# Mutating a minibinder against a restriction endonuclease

The target is a restriction endonuclease, or possibly one domain of it.

Target sequence: MFGEFEITGKQFHLAAMLASIEFDQWRLKSDACKQSRLVGVLGEMFAGMYLEGQAGGRSCIPQGLLMRTGLFSANTIDRGDIIMVGKRKVKSGPDYREHMIDAVWTYEVKATSGIRRGLVEARCAHEYLTRRVAGVILVGVSFGQHSAHGVIEDIAEPYVIVNDWPLLEVEGKEYYESPLVRRKMDWENSN

Starting binder sequence: MLTVKEVKDAIDEALENLKNGKYTFEEAFKAVGKAVKEGDLKDDPEIQEKLYEFAKGVLEVAKQ

A model of the two together, with the target as the first chain:
Amino acid sequence: MFGEFEITGKQFHLAAMLASIEFDQWRLKSDACKQSRLVGVLGEMFAGMYLEGQAGGRSCIPQGLLMRTGLFSANTIDRGDIIMVGKRKVKSGPDYREHMIDAVWTYEVKATSGIRRGLVEARCAHEYLTRRVAGVILVGVSFGQHSAHGVIEDIAEPYVIVNDWPLLEVEGKEYYESPLVRRKMDWENSN
Amino acid sequence: MLTVKEVKDAIDEALENLKNGKYTFEEAFKAVGKAVKEGDLKDDPEIQEKLYEFAKGVLEVAKQ
Repeated sequence: MFGEFEITGKQFHLAAMLASIEFDQWRLKSDACKQSRLVGVLGEMFAGMYLEGQAGGRSCIPQGLLMRTGLFSANTIDRGDIIMVGKRKVKSGPDYREHMIDAVWTYEVKATSGIRRGLVEARCAHEYLTRRVAGVILVGVSFGQHSAHGVIEDIAEPYVIVNDWPLLEVEGKEYYESPLVRRKMDWENSN
Repeated sequence: MLTVKEVKDAIDEALENLKNGKYTFEEAFKAVGKAVKEGDLKDDPEIQEKLYEFAKGVLEVAKQ
């Protein structure tokens, strides 16, 4: 477990508002999508809270949440649920002098509110690897009356997922399964 | 049609109105969306950067 967080008050209100914003075609579907969207919104907020707590001075932008509003261009070159922007050190040039360059890190968030199996679809994991995603963040979300609790269950680079995570098949699709989440789930089932 | 400066100013005004309680979250997002549409500047890099600043401001207000 990497961290636990609570969202209440104005933050919960903001999450509910973002989850209720839909394009016209989405508003014609069902209210069941609203709860699934809320889990996704909260997951991105919880992952952002975790990433902001990490050292490094980077700025954390909840791009996934903002794209749900329709305000942002689909043309952005850095796709991801969370974008972190900052500087990193490099050595380059003929004398290998150290200097700072602008850098962008992208993260994908997988949030669930039910049984937490820690699954990442293999197709998505390979896409993330190709896109050089910095990490995939697994978030467990649970609800109180007017609040949500978030647990950062695992964080892994796509390279680690595709090379180290066990592969399994569920309903005709291939998934990588987090060994950390599996171990926690197995412990809970034994106790 | 709004210029880049006019859209940036509208985004700043929406965030200020959110901070001082004149706007709900919904009203602030609607005002920003209207300004970006009126300028047809959704793809403009300066506007995109300004929208990231707006998002950070909204999140800070939500923490209060």

Every structure and outcome here comes from computation, not measurement.

## Glu26Lys

Problem: Where does Glu26Lys stand in predicted binding relative to the running best, our starting binder?

Solution: About level, so it is not kept. In the binder's second helix, Glu26 rests against target Met17, which lysine only grazes. Neither that contact nor the charge seems important.

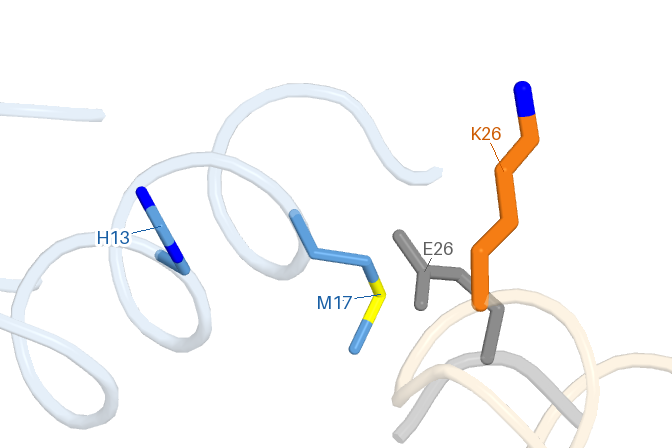
Glu26Lys near target His13 and Met17, with the old side chain gray, the new one orange and target residues blue. Throughout, dashed lines are the polar contacts of just the one model drawn; the text goes by what most predictions agree on, which may be fewer bonds.

## Leu51Tyr + Lys56Tyr + Lys63Leu

Problem: Does Leu51Tyr + Lys56Tyr + Lys63Leu favour or disfavour predicted binding?

Solution: It strongly disfavours it, and no reliable pose emerges. In the binder's third helix, Leu51 normally meets target Phe72, and Lys63 forms a salt bridge with target Glu52. Leucine cannot make that bridge, but the bulky tyrosines could also be responsible.

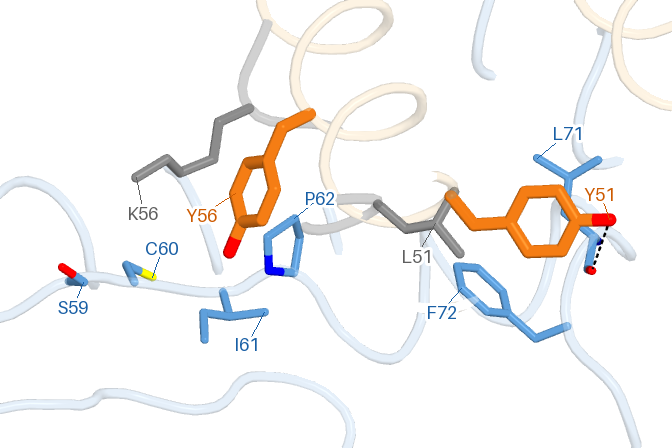
Leu51Tyr + Lys56Tyr with target Ser59 to Pro62, Leu71 and Phe72.

## Glu26Val + Phe29Leu + Gln64Arg

Problem: After Glu26Val + Phe29Leu + Gln64Arg, is the binder expected to attach better?

Solution: No, much less well. Binder Phe29, in the second helix, spans target Met17, Thr69 and Leu71, while the smaller leucine reaches only Met17. The other two positions keep their contacts, making the lost ring the likeliest cause.

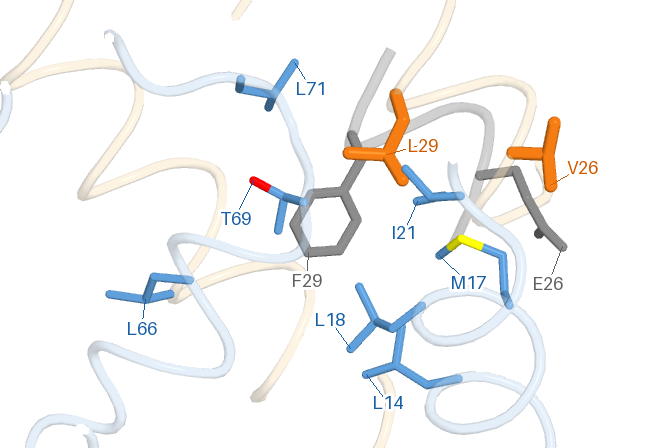
Phe29Leu + Glu26Val with target Met17, Thr69 and Leu71.

## Asp43Leu + Ala55Leu + Ala62Gly

Problem: Does Asp43Leu + Ala55Leu + Ala62Gly lose or gain predicted affinity?

Solution: It loses affinity. Binder loop residue 43 gives up its hydrogen bond to target Ser73. Binder Gly62 keeps a backbone hydrogen bond to target Gln11 but loses alanine's packing against Lys10, Gln11 and Leu14. Binder Leu55 adds target Leu65 to its Leu66 contact, so the individual effects may be mixed.

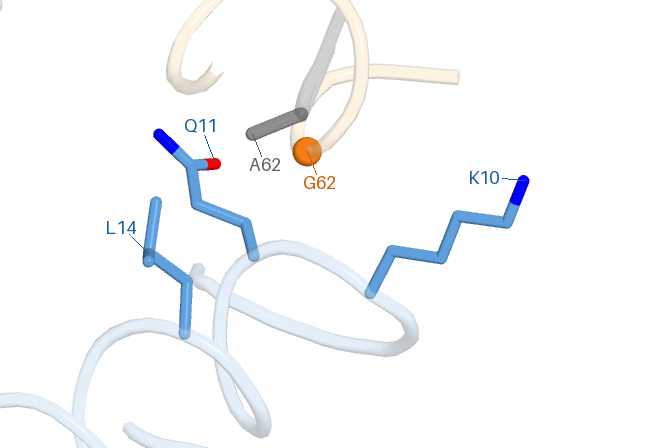
Ala62Gly with target Lys10, Gln11 and Leu14.

## Phe25Arg

Problem: How does Phe25Arg fare in the prediction, compared with the running best?

Solution: Far worse, with no dependable pose. Binder Phe25, in the second helix, lies against target Lys10, His13 and Leu14. Arginine puts a flexible, charged chain where a flat hydrophobic ring apparently fits.

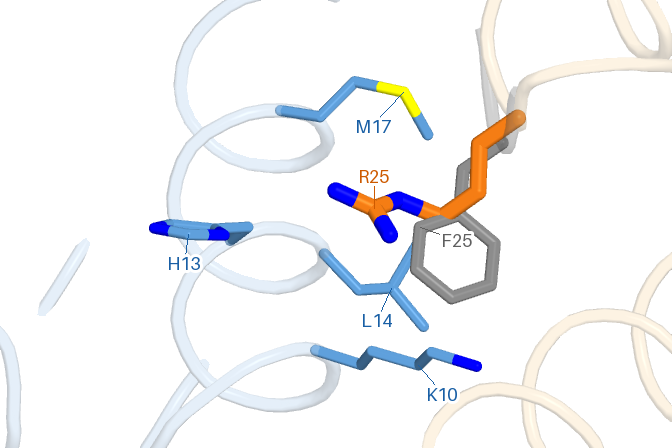
Phe25Arg with target Lys10, His13, Leu14 and Met17.

## Leu51Pro + Ala62Lys + Gln64Thr

Problem: Where does Leu51Pro + Ala62Lys + Gln64Thr stand in predicted binding?

Solution: Far behind the running best, and its placement is uncertain. Proline may disrupt the binder's third helix where it meets target Phe72, and lysine may crowd alanine's spot beside target Lys10. Their effects cannot be separated.

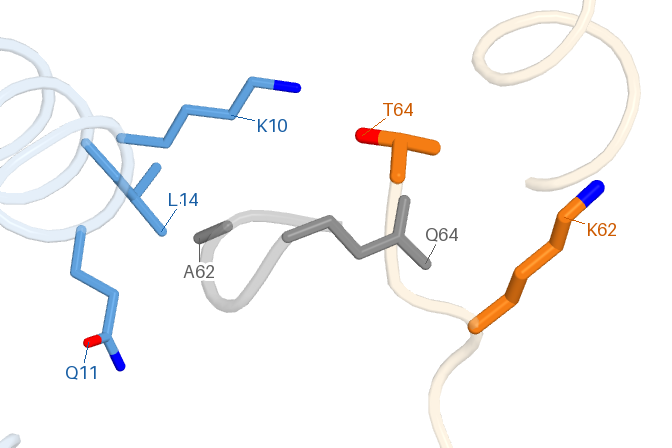
Ala62Lys + Gln64Thr, laid onto the earlier design's pose, with target Lys10, Gln11 and Leu14.

## Lys42Glu

Problem: Does Lys42Glu favour or disfavour predicted binding?

Solution: Neither, it seems, and the starting binder stays. Its loop residue Lys42 hydrogen-bonds to the backbone of target Gly70 and Phe72 and leans on Leu71 through Ser73. Glutamate merely brushes Ser73, suggesting those contacts are dispensable.

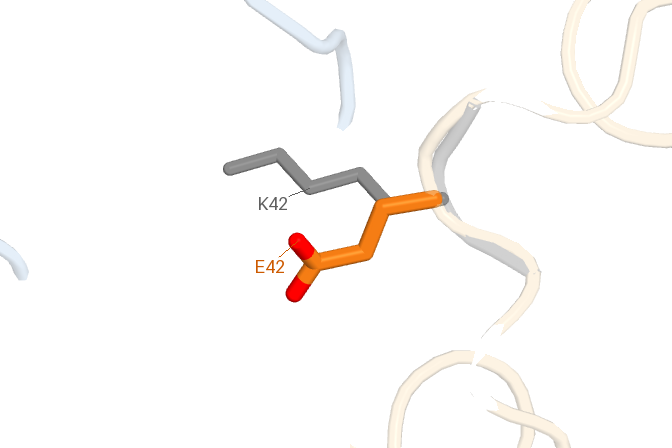
Lys42Glu, with the old binder laid onto the new pose and no target residue near enough to draw.

## Phe25Met + Phe29Tyr + Tyr52Glu

Problem: After Phe25Met + Phe29Tyr + Tyr52Glu, is the binder expected to attach better?

Solution: No, far less well. Binder Met25 keeps the ring's partners, while Tyr29 trades target Met17 for Ile21 and a hydrogen bond to Thr69's backbone. Binder Glu52, in the third helix, retains target Phe72 but loses Ile61, Leu66 and a hydrogen bond to Gln63. A short acid probably covers this greasy patch poorly, though all three mutations could contribute.

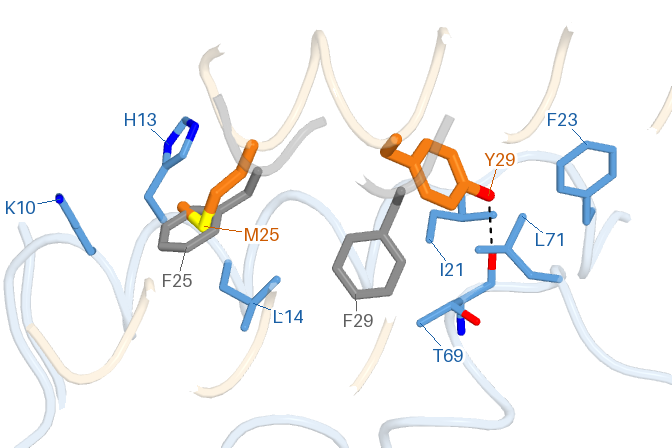
Phe29Tyr + Phe25Met with target Lys10, His13, Leu14, Ile21, Thr69 and Leu71.

## Phe25Trp + Tyr52Met + Ala62His

Problem: Does Phe25Trp + Tyr52Met + Ala62His lose or gain predicted affinity?

Solution: It loses a great deal, and no trustworthy pose remains. Binder positions 25 and 62 both grow beside target Lys10 and Leu14. Crowding is plausible, but Tyr52Met may share the blame.

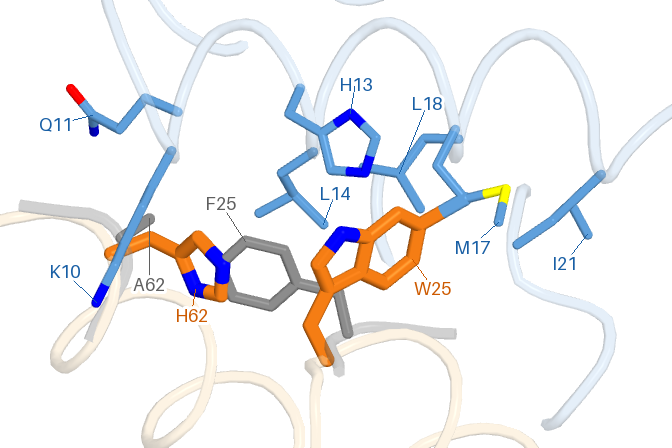
Phe25Trp + Ala62His with target Lys10, Gln11, His13 and Leu14.

## Val36Ile + Tyr52Ile + Val61Ile

Problem: How does Val36Ile + Tyr52Ile + Val61Ile fare in the prediction?

Solution: Better, and it becomes the running best. Binder Ile52 keeps target Ile61 and Phe72 but loses Leu66 and the Gln63 hydrogen bond, while binder Lys56 gains one to target Ser59. Binder positions 36 and 61 have little or no target contact. The contacts do not readily explain the gain, and no single mutation can claim it.

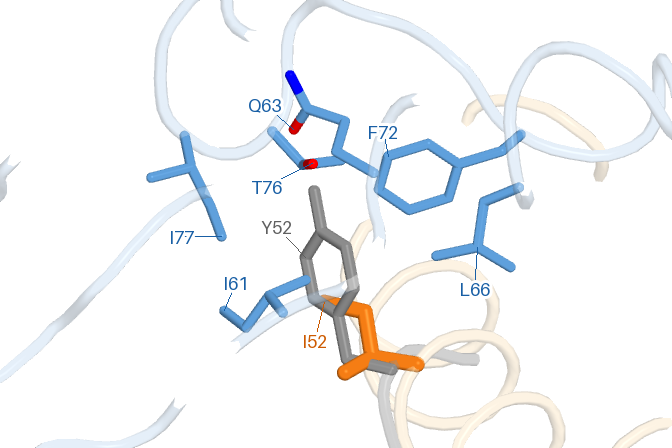
Tyr52Ile with target Ile61, Gln63, Leu66 and Phe72.

## Phe29Tyr + Val32Ala + Lys42Leu

Problem: Where does Phe29Tyr + Val32Ala + Lys42Leu stand in predicted binding?

Solution: Far behind the running best. Binder Tyr29 picks up target Leu71, but Ala32, in the second helix, no longer reaches it. Binder Leu42 loses the hydrogen bond to target Gly70, a loss tolerated earlier. Suspicion therefore falls on the smaller alanine or tyrosine's added hydroxyl.

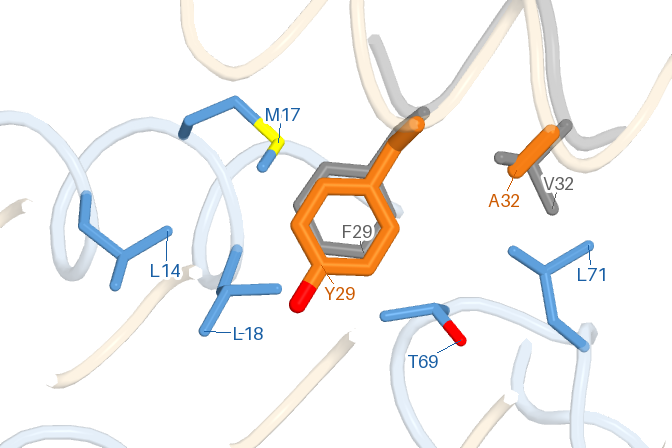
Phe29Tyr + Val32Ala with target Met17, Thr69 and Leu71.

## Leu59Ala

Problem: Does Leu59Ala favour or disfavour predicted binding?

Solution: It strongly disfavours it. Binder Leu59, in the third helix, sits against target Pro62, whereas alanine just skims Leu65. Binder Lys56 also loses its hydrogen bond to target Ser59. Shortening the side chain probably leaves a hydrophobic gap.

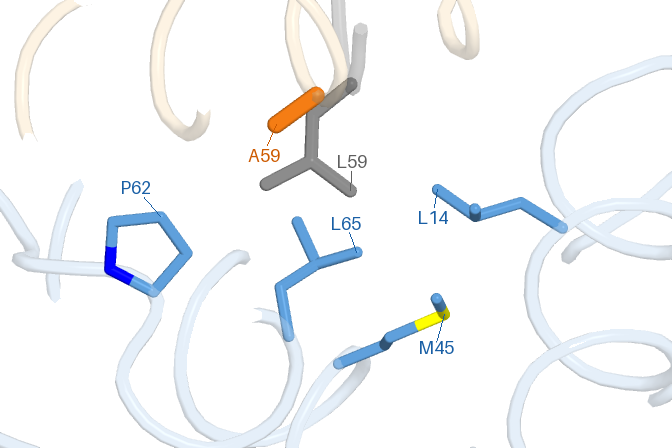
Leu59Ala with target Leu14, Met45, Pro62 and Leu65.

## Phe25Ile

Problem: After Phe25Ile, is the binder expected to attach better?

Solution: No, much less well, and without a convincing pose. Isoleucine is hydrophobic too, so the site at target Lys10, His13 and Leu14 appears to need phenylalanine's shape as well as its greasiness.

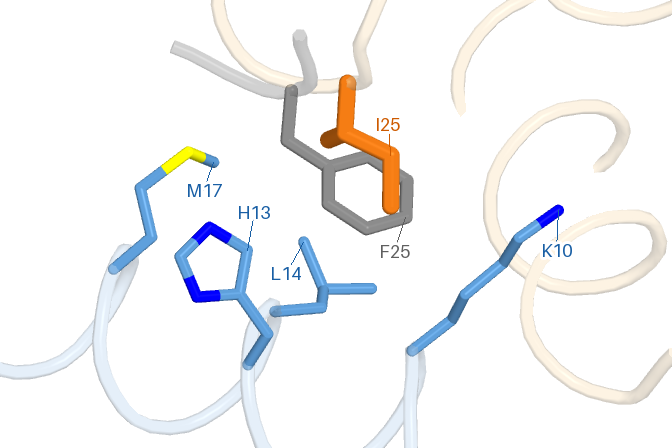
Phe25Ile with target Lys10, His13, Leu14 and Met17.

## Gly33Leu + Leu51Tyr + Lys56Tyr

Problem: Does Gly33Leu + Leu51Tyr + Lys56Tyr lose or gain predicted affinity?

Solution: It loses heavily. Binder Leu33 reaches target Trp26 and Leu71, Tyr51 keeps Leu71 and Phe72, and Tyr56 swaps its hydrogen bond for packing along the target's Ser59 to Ile61 strand. Meanwhile, binder Val32, Lys42 and Ile52 lose contacts with the target's Gly70 to Phe72 loop. The added bulk may disturb the fit.

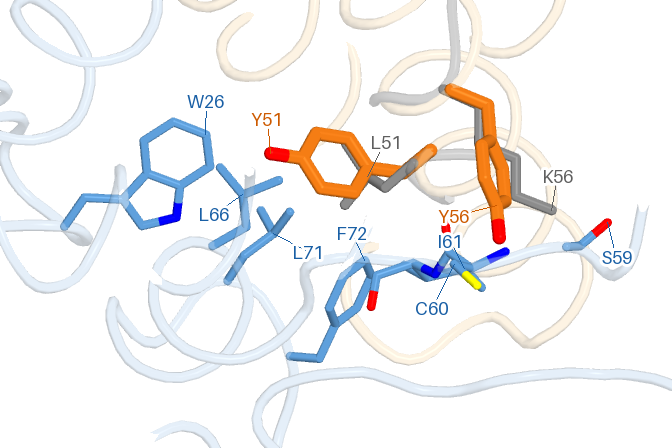
Leu51Tyr + Lys56Tyr with target Ser59 to Ile61, Leu71 and Phe72.

## Ala55Leu

Problem: How does Ala55Leu fare in the prediction, compared with the running best?

Solution: Far better, and it is carried forward. In the binder's third helix, alanine touches only target Leu66, while leucine covers Pro62, Leu65 and Leu66, apparently filling spare hydrophobic space. Binder Ile52 also gains target Leu66, and binder Lys56 gains Pro62. When Ala55Leu accompanied Asp43Leu + Ala62Gly, those mutations or the different background presumably masked its benefit.

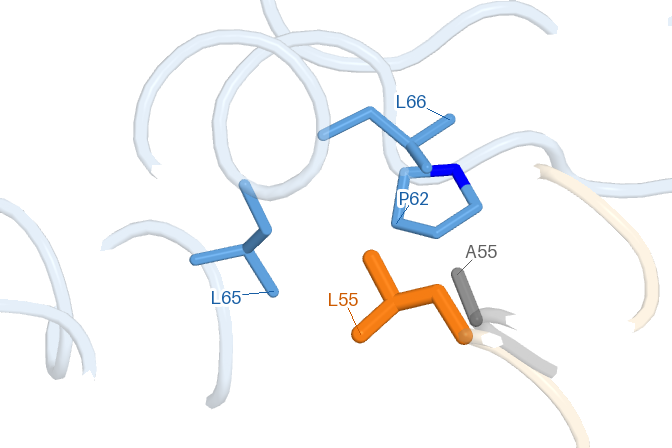
Ala55Leu with target Pro62, Leu65 and Leu66.

## Asp40Gly + Gln48Glu + Ile52Arg

Problem: Where does Asp40Gly + Gln48Glu + Ile52Arg stand in predicted binding?

Solution: Level with the running best, so it is not kept. Binder Arg52 retains target Ile61 and Phe72, exchanging Leu66 for Ile83 and a hydrogen bond to Gln63. Binder Glu48 loses target Ser73, and position 40 stays clear of the interface. Gains and losses may cancel, with arginine's long stem supplying hydrophobic contact.

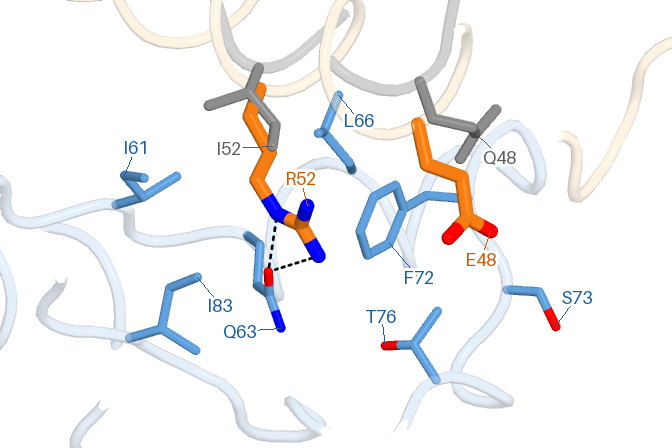
Ile52Arg + Gln48Glu with target Ile61, Gln63, Phe72, Ser73 and Ile83.

## Phe25Met + Phe29Met + Gln64Tyr

Problem: Does Phe25Met + Phe29Met + Gln64Tyr favour or disfavour predicted binding?

Solution: It strongly disfavours it. Binder Met25 trades target His13 for Met17, and binder Met29 loses target Leu18. The binder's last residue still hardly meets the target. Flexible methionines seem poor substitutes for the two rigid rings.

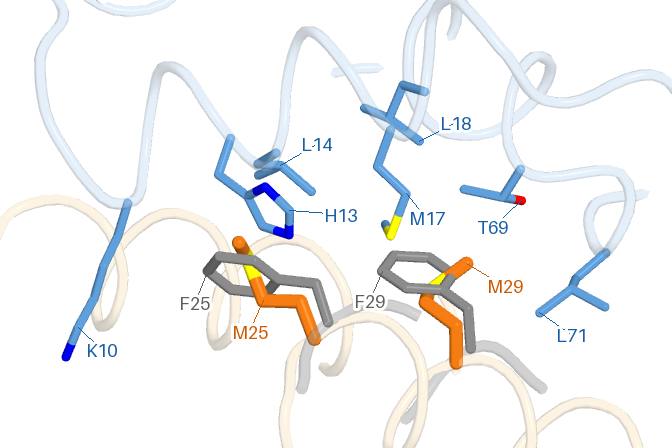
Phe25Met + Phe29Met with target Lys10, His13, Leu14, Met17, Leu18 and Thr69.

## What this target wants

The best design carries Val36Ile + Tyr52Ile + Ala55Leu + Val61Ile and is predicted to bind far better than the starting binder.

Final sequence: MLTVKEVKDAIDEALENLKNGKYTFEEAFKAVGKAIKEGDLKDDPEIQEKLIEFLKGVLEIAKQ

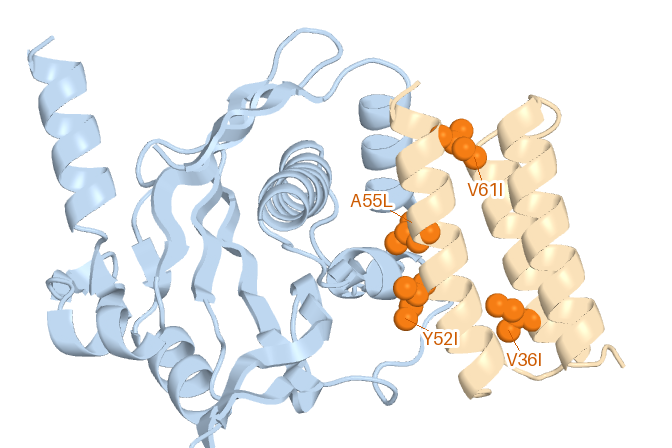
The final complex, with the target pale blue, the binder pale orange and the mutated side chains as orange spheres.

The predictions favour hydrophobic side chains of the right shape on two binder helices. Single mutations give the clearest support for binder Phe25 against target Lys10, His13 and Leu14, and for binder Leu55 and Leu59 against the target patch of Pro62, Leu65 and Leu66.

Combined mutations suggest, less firmly, keeping binder Phe29 on target Met17, Leu18 and Thr69, binder Val32 and Leu51 on the target's Leu71 and Phe72 loop, and a small alanine at binder position 62. Binder position 52 accommodates isoleucine or arginine over target Ile61 and Phe72. The polar links from binder Asp43, Lys56 and Lys63 are never tested alone, while binder positions 26 and 42 tolerate charge reversal.

The predictions argue against replacing either phenylalanine, shrinking the two central leucines, or putting tyrosines at binder positions 51 and 56 together.